# Editing an antibody Fv against the lipoprotein Cor

The target was the phage exclusion lipoprotein Cor from Erwinia rhapontici.

Target sequence: MEILRKSLLILVVVSSASCVTNTPPICHNTAHLSRGDYDIPIFDIRQGVNDKEYRSGSVFGYEWVKRGSFTYTGECDKLAYKVTQ

Starting Fv, numbered sequentially along each chain: VH: EVQLQESGPSLVKPSQTLSLTCSVTGDSVSSRLWSWIRKFPGNKLEYMGYILSRDYIFYHPSLKSRISITRDTSKNQYYLQLNSVTTEDTATYYCARSELEYWGQGTSVTVSS VL: DIVLTQSPATLSVTPGDSVSLSCRASQSVSNELHWYQQKSHESPRLLIKYATHLHSGIPSRFSGSGSGTDFTLSINSVETEDFGMYFCQQDDNEPYTFGGGTKLEIK

Modelled complex:
Amino acid sequence: MEILRKSLLILVVVSSASCVTNTPPICHNTAHLSRGDYDIPIFDIRQGVNDKEYRSGSVFGYEWVKRGSFTYTGECDKLAYKVTQ
Amino acid sequence: EVQLQESGPSLVKPSQTLSLTCSVTGDSVSSRLWSWIRKFPGNKLEYMGYILSRDYIFYHPSLKSRISITRDTSKNQYYLQLNSVTTEDTATYYCARSELEYWGQGTSVTVSS
Amino acid sequence: DIVLTQSPATLSVTPGDSVSLSCRASQSVSNELHWYQQKSHESPRLLIKYATHLHSGIPSRFSGSGSGTDFTLSINSVETEDFGMYFCQQDDNEPYTFGGGTKLEIK
Repeated sequence: MEILRKSLLILVVVSSASCVTNTPPICHNTAHLSRGDYDIPIFDIRQGVNDKEYRSGSVFGYEWVKRGSFTYTGECDKLAYKVTQ
Repeated sequence: EVQLQESGPSLVKPSQTLSLTCSVTGDSVSSRLWSWIRKFPGNKLEYMGYILSRDYIFYHPSLKSRISITRDTSKNQYYLQLNSVTTEDTATYYCARSELEYWGQGTSVTVSS
Repeated sequence: DIVLTQSPATLSVTPGDSVSLSCRASQSVSNELHWYQQKSHESPRLLIKYATHLHSGIPSRFSGSGSGTDFTLSINSVETEDFGMYFCQQDDNEPYTFGGGTKLEIK
């Protein structure tokens, strides 16, 4: 685990920085975009300034997206009510 | 293509436990909301409950004392267990996904002596 | 529990007629009202979600309107395959509930 393994662990840790994208989504939202409706996997939920925000995959590139950007949030909203503050 | 299929007994005796399985293909039971609905004789539909990620589960209040919804991600199945059934539990039982856009074909269950 | 009252209970029509089915909620459900069709010996089929959004694959002769407590499903020029049961369902407040249904039948 010394120099070579520490270097390998550093490379694995850097690659593992994207491990967050390997966790399964917790729910799905629908977004209506220019090419139609997209089924968007959601990985986390937080309280934004004005509304809930969803950690959104697919076309949103694993970013925090405001609830208002989705046309259908019924499934994820069930989890969102538990998010305070 | 997403498909759901219910399986289980068609006849259950009063006071026994009704156990149903929903087998899912084309999607994962770990990542969405999965529901059980039943339709009584006379076309009355009842939303029984659902299971969602992070151990979030909802049961209809009238069933809360005797219903259980669970899942097995390795088999990609989720289950309904209804304890202490009576003839009033005679219905067609459906599994469904999320906003109920996918339904199983339904399984008819009769509770009778 | 939110009660959804559908009317009429039965609607007898000739193919080609245009019809409207009513669903009234006992309290506001915002736009969280969905419409399903169920034919004999089949599973329910989603038609309209969120009061007005036509589900993918549903013919454009189906449309939905309303918000709050009063909702309408409209079928422009009924076809023979449209006969069957129609249910509204709300998921604004748990427990989720269905209406009692409207039977659309041939005159």

All structures and effects on binding described here were predicted by computer, and none was measured experimentally.

## VH S31M/Y50Q

VH S31 lay against Cor P25 and made a backbone hydrogen bond to Cor H28, while VH Y50 rested on Cor K78. Next to the parent sequence, this mutant was predicted to bind far worse, and it was dropped. It had no reliable pose to show which edit was responsible.

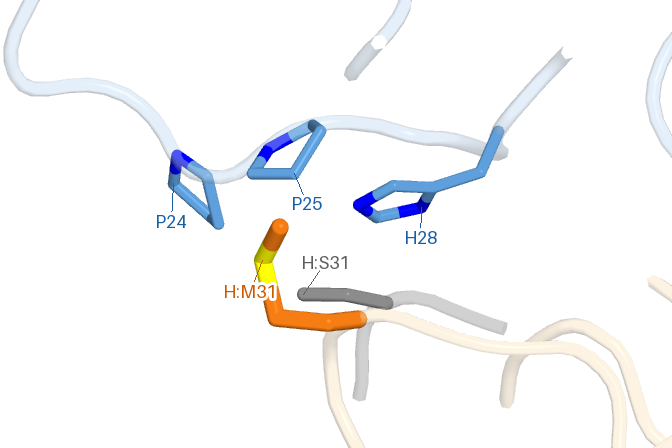
VH S31M with Cor P24, P25 and H28, showing the old side chain in gray, the new one in orange and target residues in blue. Throughout, dashed lines are the polar contacts of just the one model drawn; some don't hold up in repeat predictions, and the text doesn't count them.

## VH Y50I/VL K49I

VH Y50 contacted Cor K78, and the framework residue VL K49 contacted Cor Y72. The two isoleucines, compared with the parent sequence, were predicted to reduce affinity sharply and were discarded. No dependable complex emerged. Short, branched side chains may have failed to reach either partner.

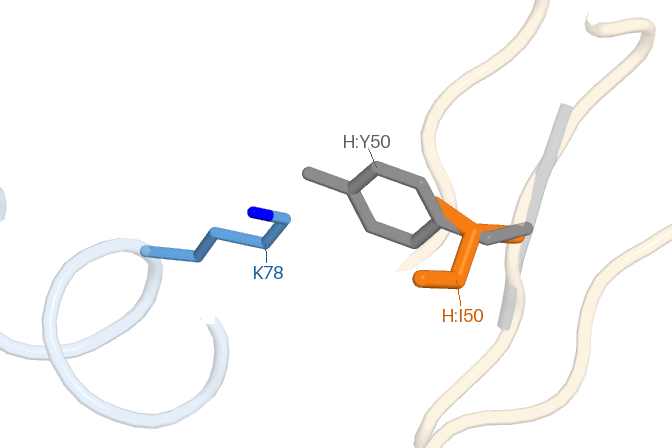
VH Y50I beside Cor K78.

## VH R32L/Y56L

VH R32 lay against Cor H28 and formed a salt bridge with Cor D39. VH Y56 covered Cor L79 and K82. The double edit likely disfavored complex formation strongly and was not kept. Its contacts were uncertain, but leucine could supply neither the arginine's charge nor the tyrosine's flat ring, and either loss may have mattered.

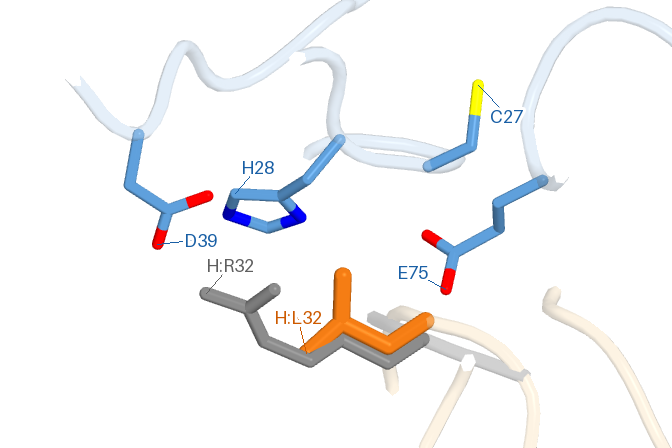
VH R32L with Cor C27, H28, D39 and E75.

## VH L33K/Y56L

VH L33 touched Cor E75 and K78, with a backbone hydrogen bond to the former, and VH Y56 touched Cor L79 and K82. Relative to the parent sequence, the mutant bound much worse in the model and was set aside. It found no convincing pose. A lysine near Cor K78 may have been repelled, although removal of the ring could also explain the result.

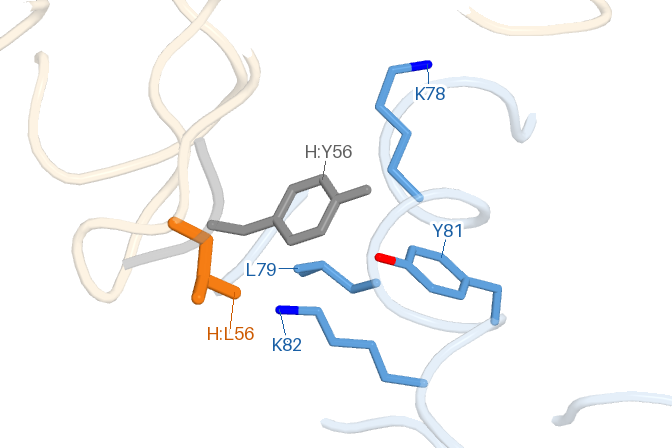
VH Y56L with Cor K78, L79, Y81 and K82.

## VH S53T/E99D

VH S53 sat against Cor I26 and hydrogen-bonded to its backbone, while VH E99 leaned on Cor Y72. These edits were predicted to lower affinity greatly, so the parent sequence stayed. Both were chemically conservative, and without a trustworthy pose the size of the loss went unexplained.

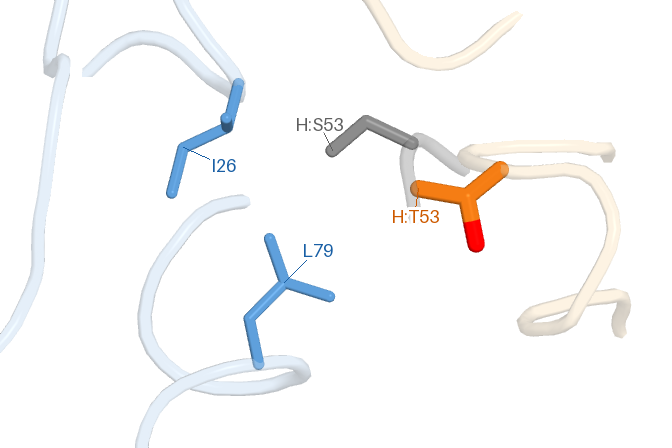
VH S53T with Cor I26 and L79.

## VH R32L/Y56N

VH R32 engaged Cor H28 and D39, and VH Y56 lay across Cor L79 and K82. This pair likely made complex formation much less favorable and was rejected. The binding geometry was unresolved. Polar asparagine did not rescue what had failed with leucine at VH 56, but the shared VH R32L edit prevented a verdict on that position.

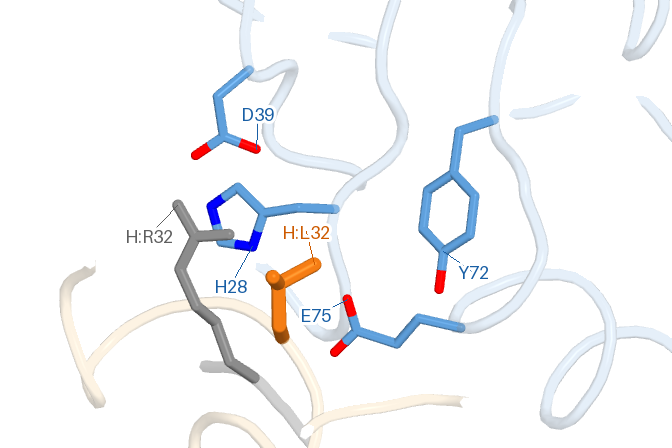
VH R32L with Cor H28, D39, Y72 and E75.

## VH R54H/VL Y50I

VH R54 touched Cor I26 and formed a salt bridge with Cor D44. VL Y50 met Cor Y72 and hydrogen-bonded to the backbone of Cor G74. Beside the parent sequence, the mutant was expected to bind far more weakly, and it was dropped. It could not be placed reliably, so lost contacts could not be distinguished from a poor fit of the new side chains.

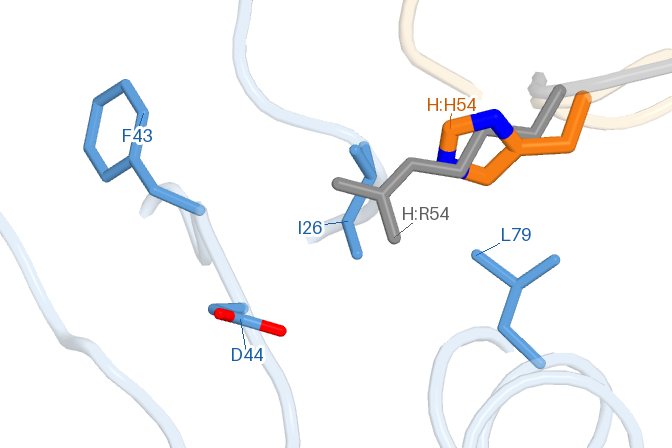
VH R54H with Cor I26, F43, D44 and L79.

## VH S98E/VL Y96G

VH S98 hydrogen-bonded to Cor E75, and VL Y96 both hydrogen-bonded to and rested on Cor K78. The edits were computed to cut affinity steeply, leaving the parent sequence in place. No clear pose resulted. Glutamate probably put a like charge beside Cor E75, while glycine may have left a gap next to Cor K78.

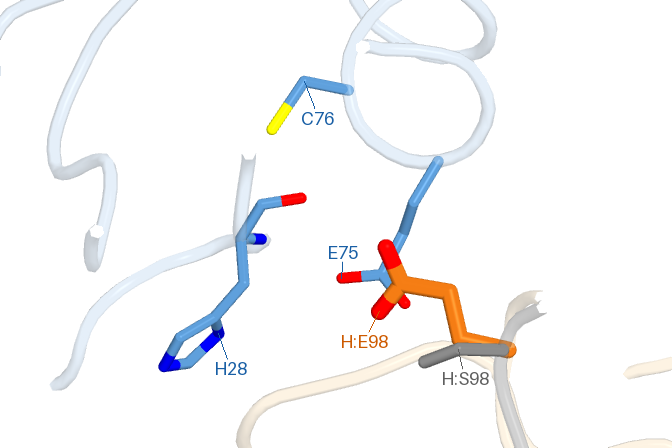
VH S98E with Cor H28, E75 and C76.

## VH E99G/VL H34K

VH E99 and VL H34 both bordered Cor Y72. Replacing them likely hindered complex formation severely, and neither edit was retained. The new contacts could not be established, but altering two neighbors of that tyrosine may have dismantled the surface holding its ring.

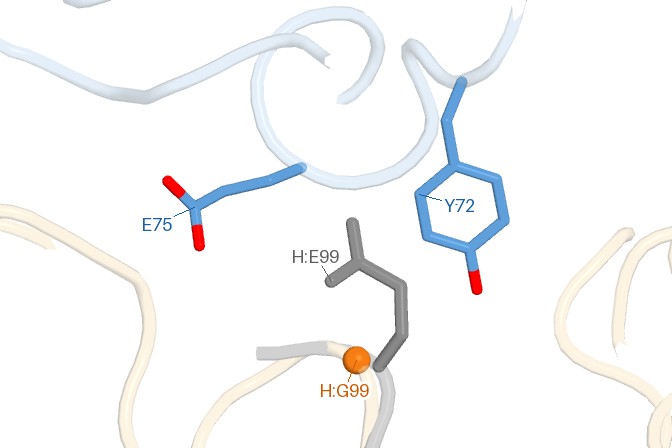
VH E99G with Cor Y72 and E75.

## VH L52Y/E99W

VH L52 nestled against Cor E75, K78 and L79, and VH E99 against Cor Y72. Next to the parent sequence, this mutant was modelled as a far poorer binder and was discarded. Its pose was unreliable. Tryptophan may have been too bulky, or the tyrosine hydroxyl may have been buried without a partner.

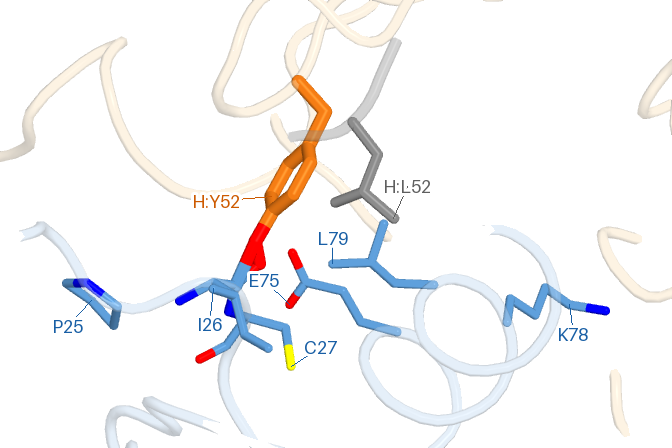
VH L52Y with Cor I26, C27, E75, K78 and L79.

## VH L52F/VL H55Q

VH L52 touched Cor E75, K78 and L79, whereas VL H55 had no consistent target contact. The pair, compared with the parent sequence, was predicted to enhance affinity, and both edits were carried forward.

VH F52 kept the leucine's partners and added Cor C27, while VL Q55 still made no steady contact. Elsewhere, VH Y50 left Cor K78 for a hydrogen bond to Cor K82, VH Y56 reached Cor V83, and VL H53 met Cor Y72. VH S31 lost its bond to Cor H28, and VH L33 its contact with Cor K78. A larger nonpolar side chain plausibly filled the space against the helix better, although the two edits were not tested separately.

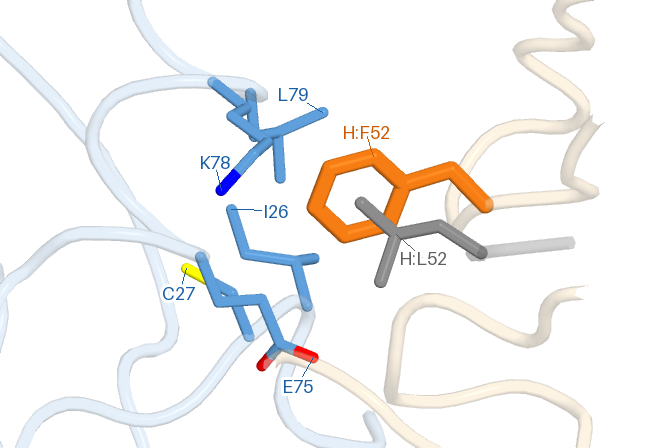
VH L52F with Cor I26, C27, E75, K78 and L79.

## VH S30D/Y56F/E99I/VL Y50V

In the new parent sequence, VH S30 had no regular partner, VH Y56 covered Cor L79, K82 and V83, VH E99 only grazed Cor E75, and VL Y50 lay on Cor Y72. Together the edits likely favored complex formation, and all four were kept.

VH D30 brushed Cor P24, VH F56 retained the tyrosine's contacts, and VH I99 and VL V50 both pressed against Cor Y72. The salt bridge from VH R54 to Cor D44 disappeared, as did the contacts of VH F52 with Cor C27 and VL H53 with Cor Y72. A more hydrophobic setting for Cor Y72 may have outweighed those losses, but no single edit could be credited.

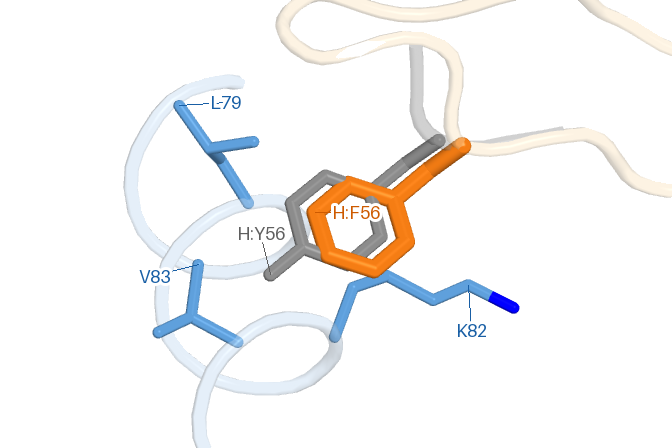
VH Y56F with Cor L79, K82 and V83.

## VL V50I/E94Q

VL V50 touched Cor Y72, and VL E94 formed a salt bridge with Cor K82. Against the parent sequence, the mutant was predicted to bind much worse and was dropped. No credible pose was found. Neutralizing the glutamate probably weakened the hold on Cor K82. Isoleucine at VL 50 had now appeared in two poor mutants, so its shape may also have contributed.

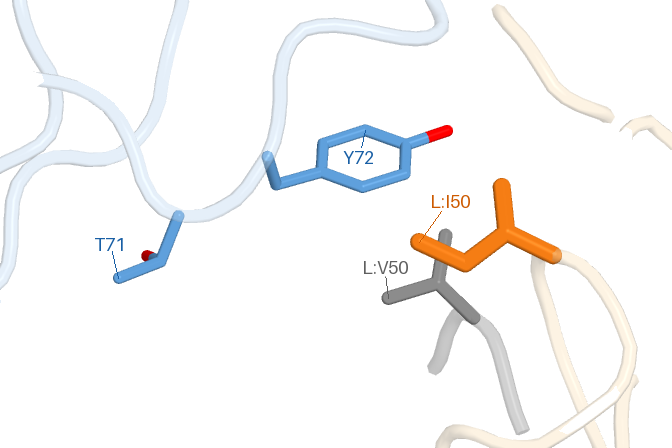
VL V50I with Cor T71 and Y72.

## VH R32I/F56E

VH R32 held Cor H28 by packing and a hydrogen bond, and Cor D39 by a salt bridge. VH F56 covered Cor L79, K82 and V83. The edits were predicted to weaken affinity greatly, and the parent sequence stood. The complex was poorly defined. Any attraction between the new glutamate and Cor K82 apparently could not offset removal of the ring and the arginine.

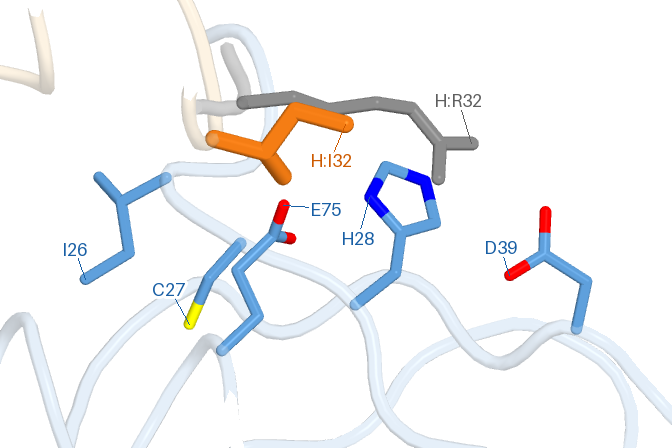
VH R32I with Cor I26, C27, H28, D39 and E75.

## VH F56S/VL Y96F

VH F56 lay over Cor L79, K82 and V83, and VL Y96 against Cor K78. This combination likely disfavored complex formation heavily and was not adopted. Although it gave no usable pose, the small serine seemed the likelier cause, since VL 96 kept a ring and every nonaromatic residue tried at VH 56 had accompanied a large loss.

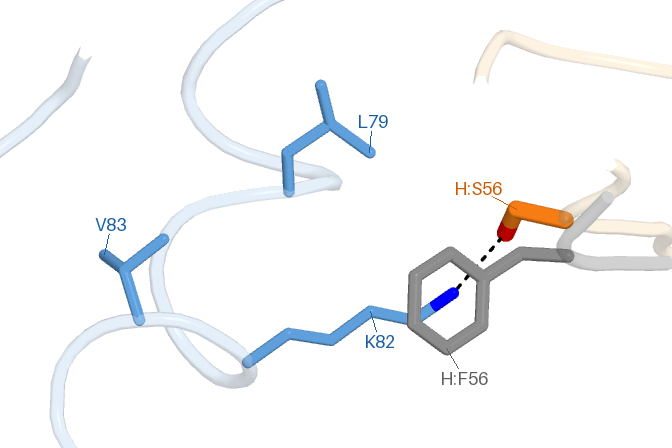
VH F56S with Cor L79, K82 and V83.

## VL H53Q/N93T

VL H53 made only glancing contact with Cor T71, and VL N93 had no stable target partner. Next to the parent sequence, the mutant was predicted to bind better, and both edits were retained.

VL Q53 settled against Cor T71 and hydrogen-bonded to its backbone, while VL T93 gained no lasting contact. The flexible glutamine may have reached a backbone group that the histidine ring could not, though an indirect contribution from VL T93 remained possible.

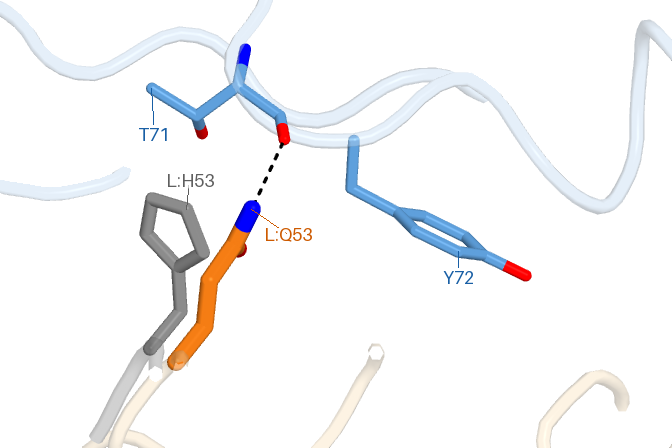
VL H53Q with Cor T71 and Y72.

## VL Q53S/D91K

VL Q53 touched Cor T71 and bonded to its backbone, while VL D91 lay against Cor K78 in a salt bridge. Compared with the parent sequence, the edits were expected to reduce affinity drastically and were discarded. The pose was uncertain. Charge reversal probably turned attraction to Cor K78 into repulsion, and serine may have been too short to reach Cor T71.

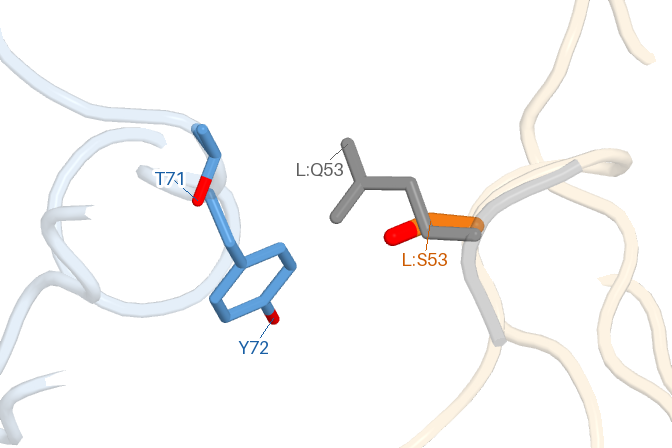
VL Q53S with Cor T71 and Y72.

## VH R54L/D55G

VH R54 by now only skimmed Cor I26, and VH D55 had no persistent target contact. The double edit likely favored complex formation and was carried forward.

VH L54 fitted against Cor I26 and L79, VH G55 made no steady contact, and VH S31 regained its backbone hydrogen bond to Cor H28. Leucine probably suited this nonpolar patch better than an arginine that had lost its salt bridge. Glycine may also have let the loop adjust.

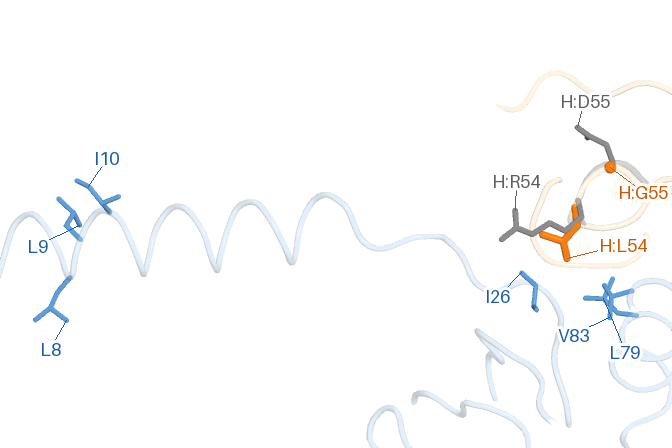
VH R54L/D55G with Cor L8, L9, I10, I26, L79 and V83.

## The resulting design and what Cor wants from a binder

The best design carried VH S30D/L52F/R54L/D55G/Y56F/E99I and VL Y50V/H53Q/H55Q/N93T. It was predicted to bind far better than the starting Fv, with a confidently modelled interface.

Final sequence: VH: EVQLQESGPSLVKPSQTLSLTCSVTGDSVDSRLWSWIRKFPGNKLEYMGYIFSLGFIFYHPSLKSRISITRDTSKNQYYLQLNSVTTEDTATYYCARSILEYWGQGTSVTVSS VL: DIVLTQSPATLSVTPGDSVSLSCRASQSVSNELHWYQQKSHESPRLLIKVATQLQSGIPSRFSGSGSGTDFTLSINSVETEDFGMYFCQQDDTEPYTFGGGTKLEIK

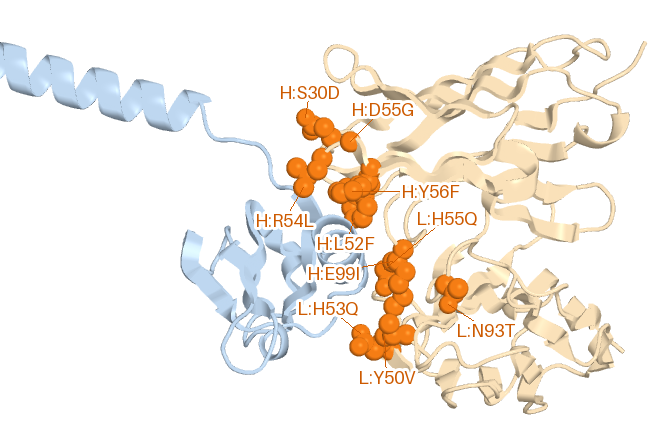
The whole final complex, with Cor in pale blue, the Fv in pale orange and side chains that differ from the start as orange spheres.

Because every mutant combined edits, the preferences at individual positions remained inferences. The predictions favored a hydrophobic CDR-H2, with phenylalanines at VH 52 and 56 against the Cor helix from E75 to V83, and leucine at VH 54 spanning Cor I26 and L79. Around Cor Y72, they favored the aliphatic VH I99 and VL V50 alongside VL K49.

The favored design also matched charges, pairing VH R32 with Cor D39, VL D91 with Cor K78, and VL E94 with Cor K82, while the VL Y96 ring supported Cor K78. Neutral polar side chains supplied hydrogen bonds: VH S53 and VL Q53 to the backbones of Cor I26 and T71, VH S98 to Cor E75, and VH Y50 to Cor K82. VH S31 and L33 added backbone bonds to Cor H28 and E75.

The predictions argued against removing those paired charges, placing like charges beside Cor E75 or K78, and giving up the ring at VH 56. They also called for care with close analogues, since tyrosine at VH 52, threonine at VH 53 and isoleucine at VL 50 appeared only in mutants predicted to bind far worse.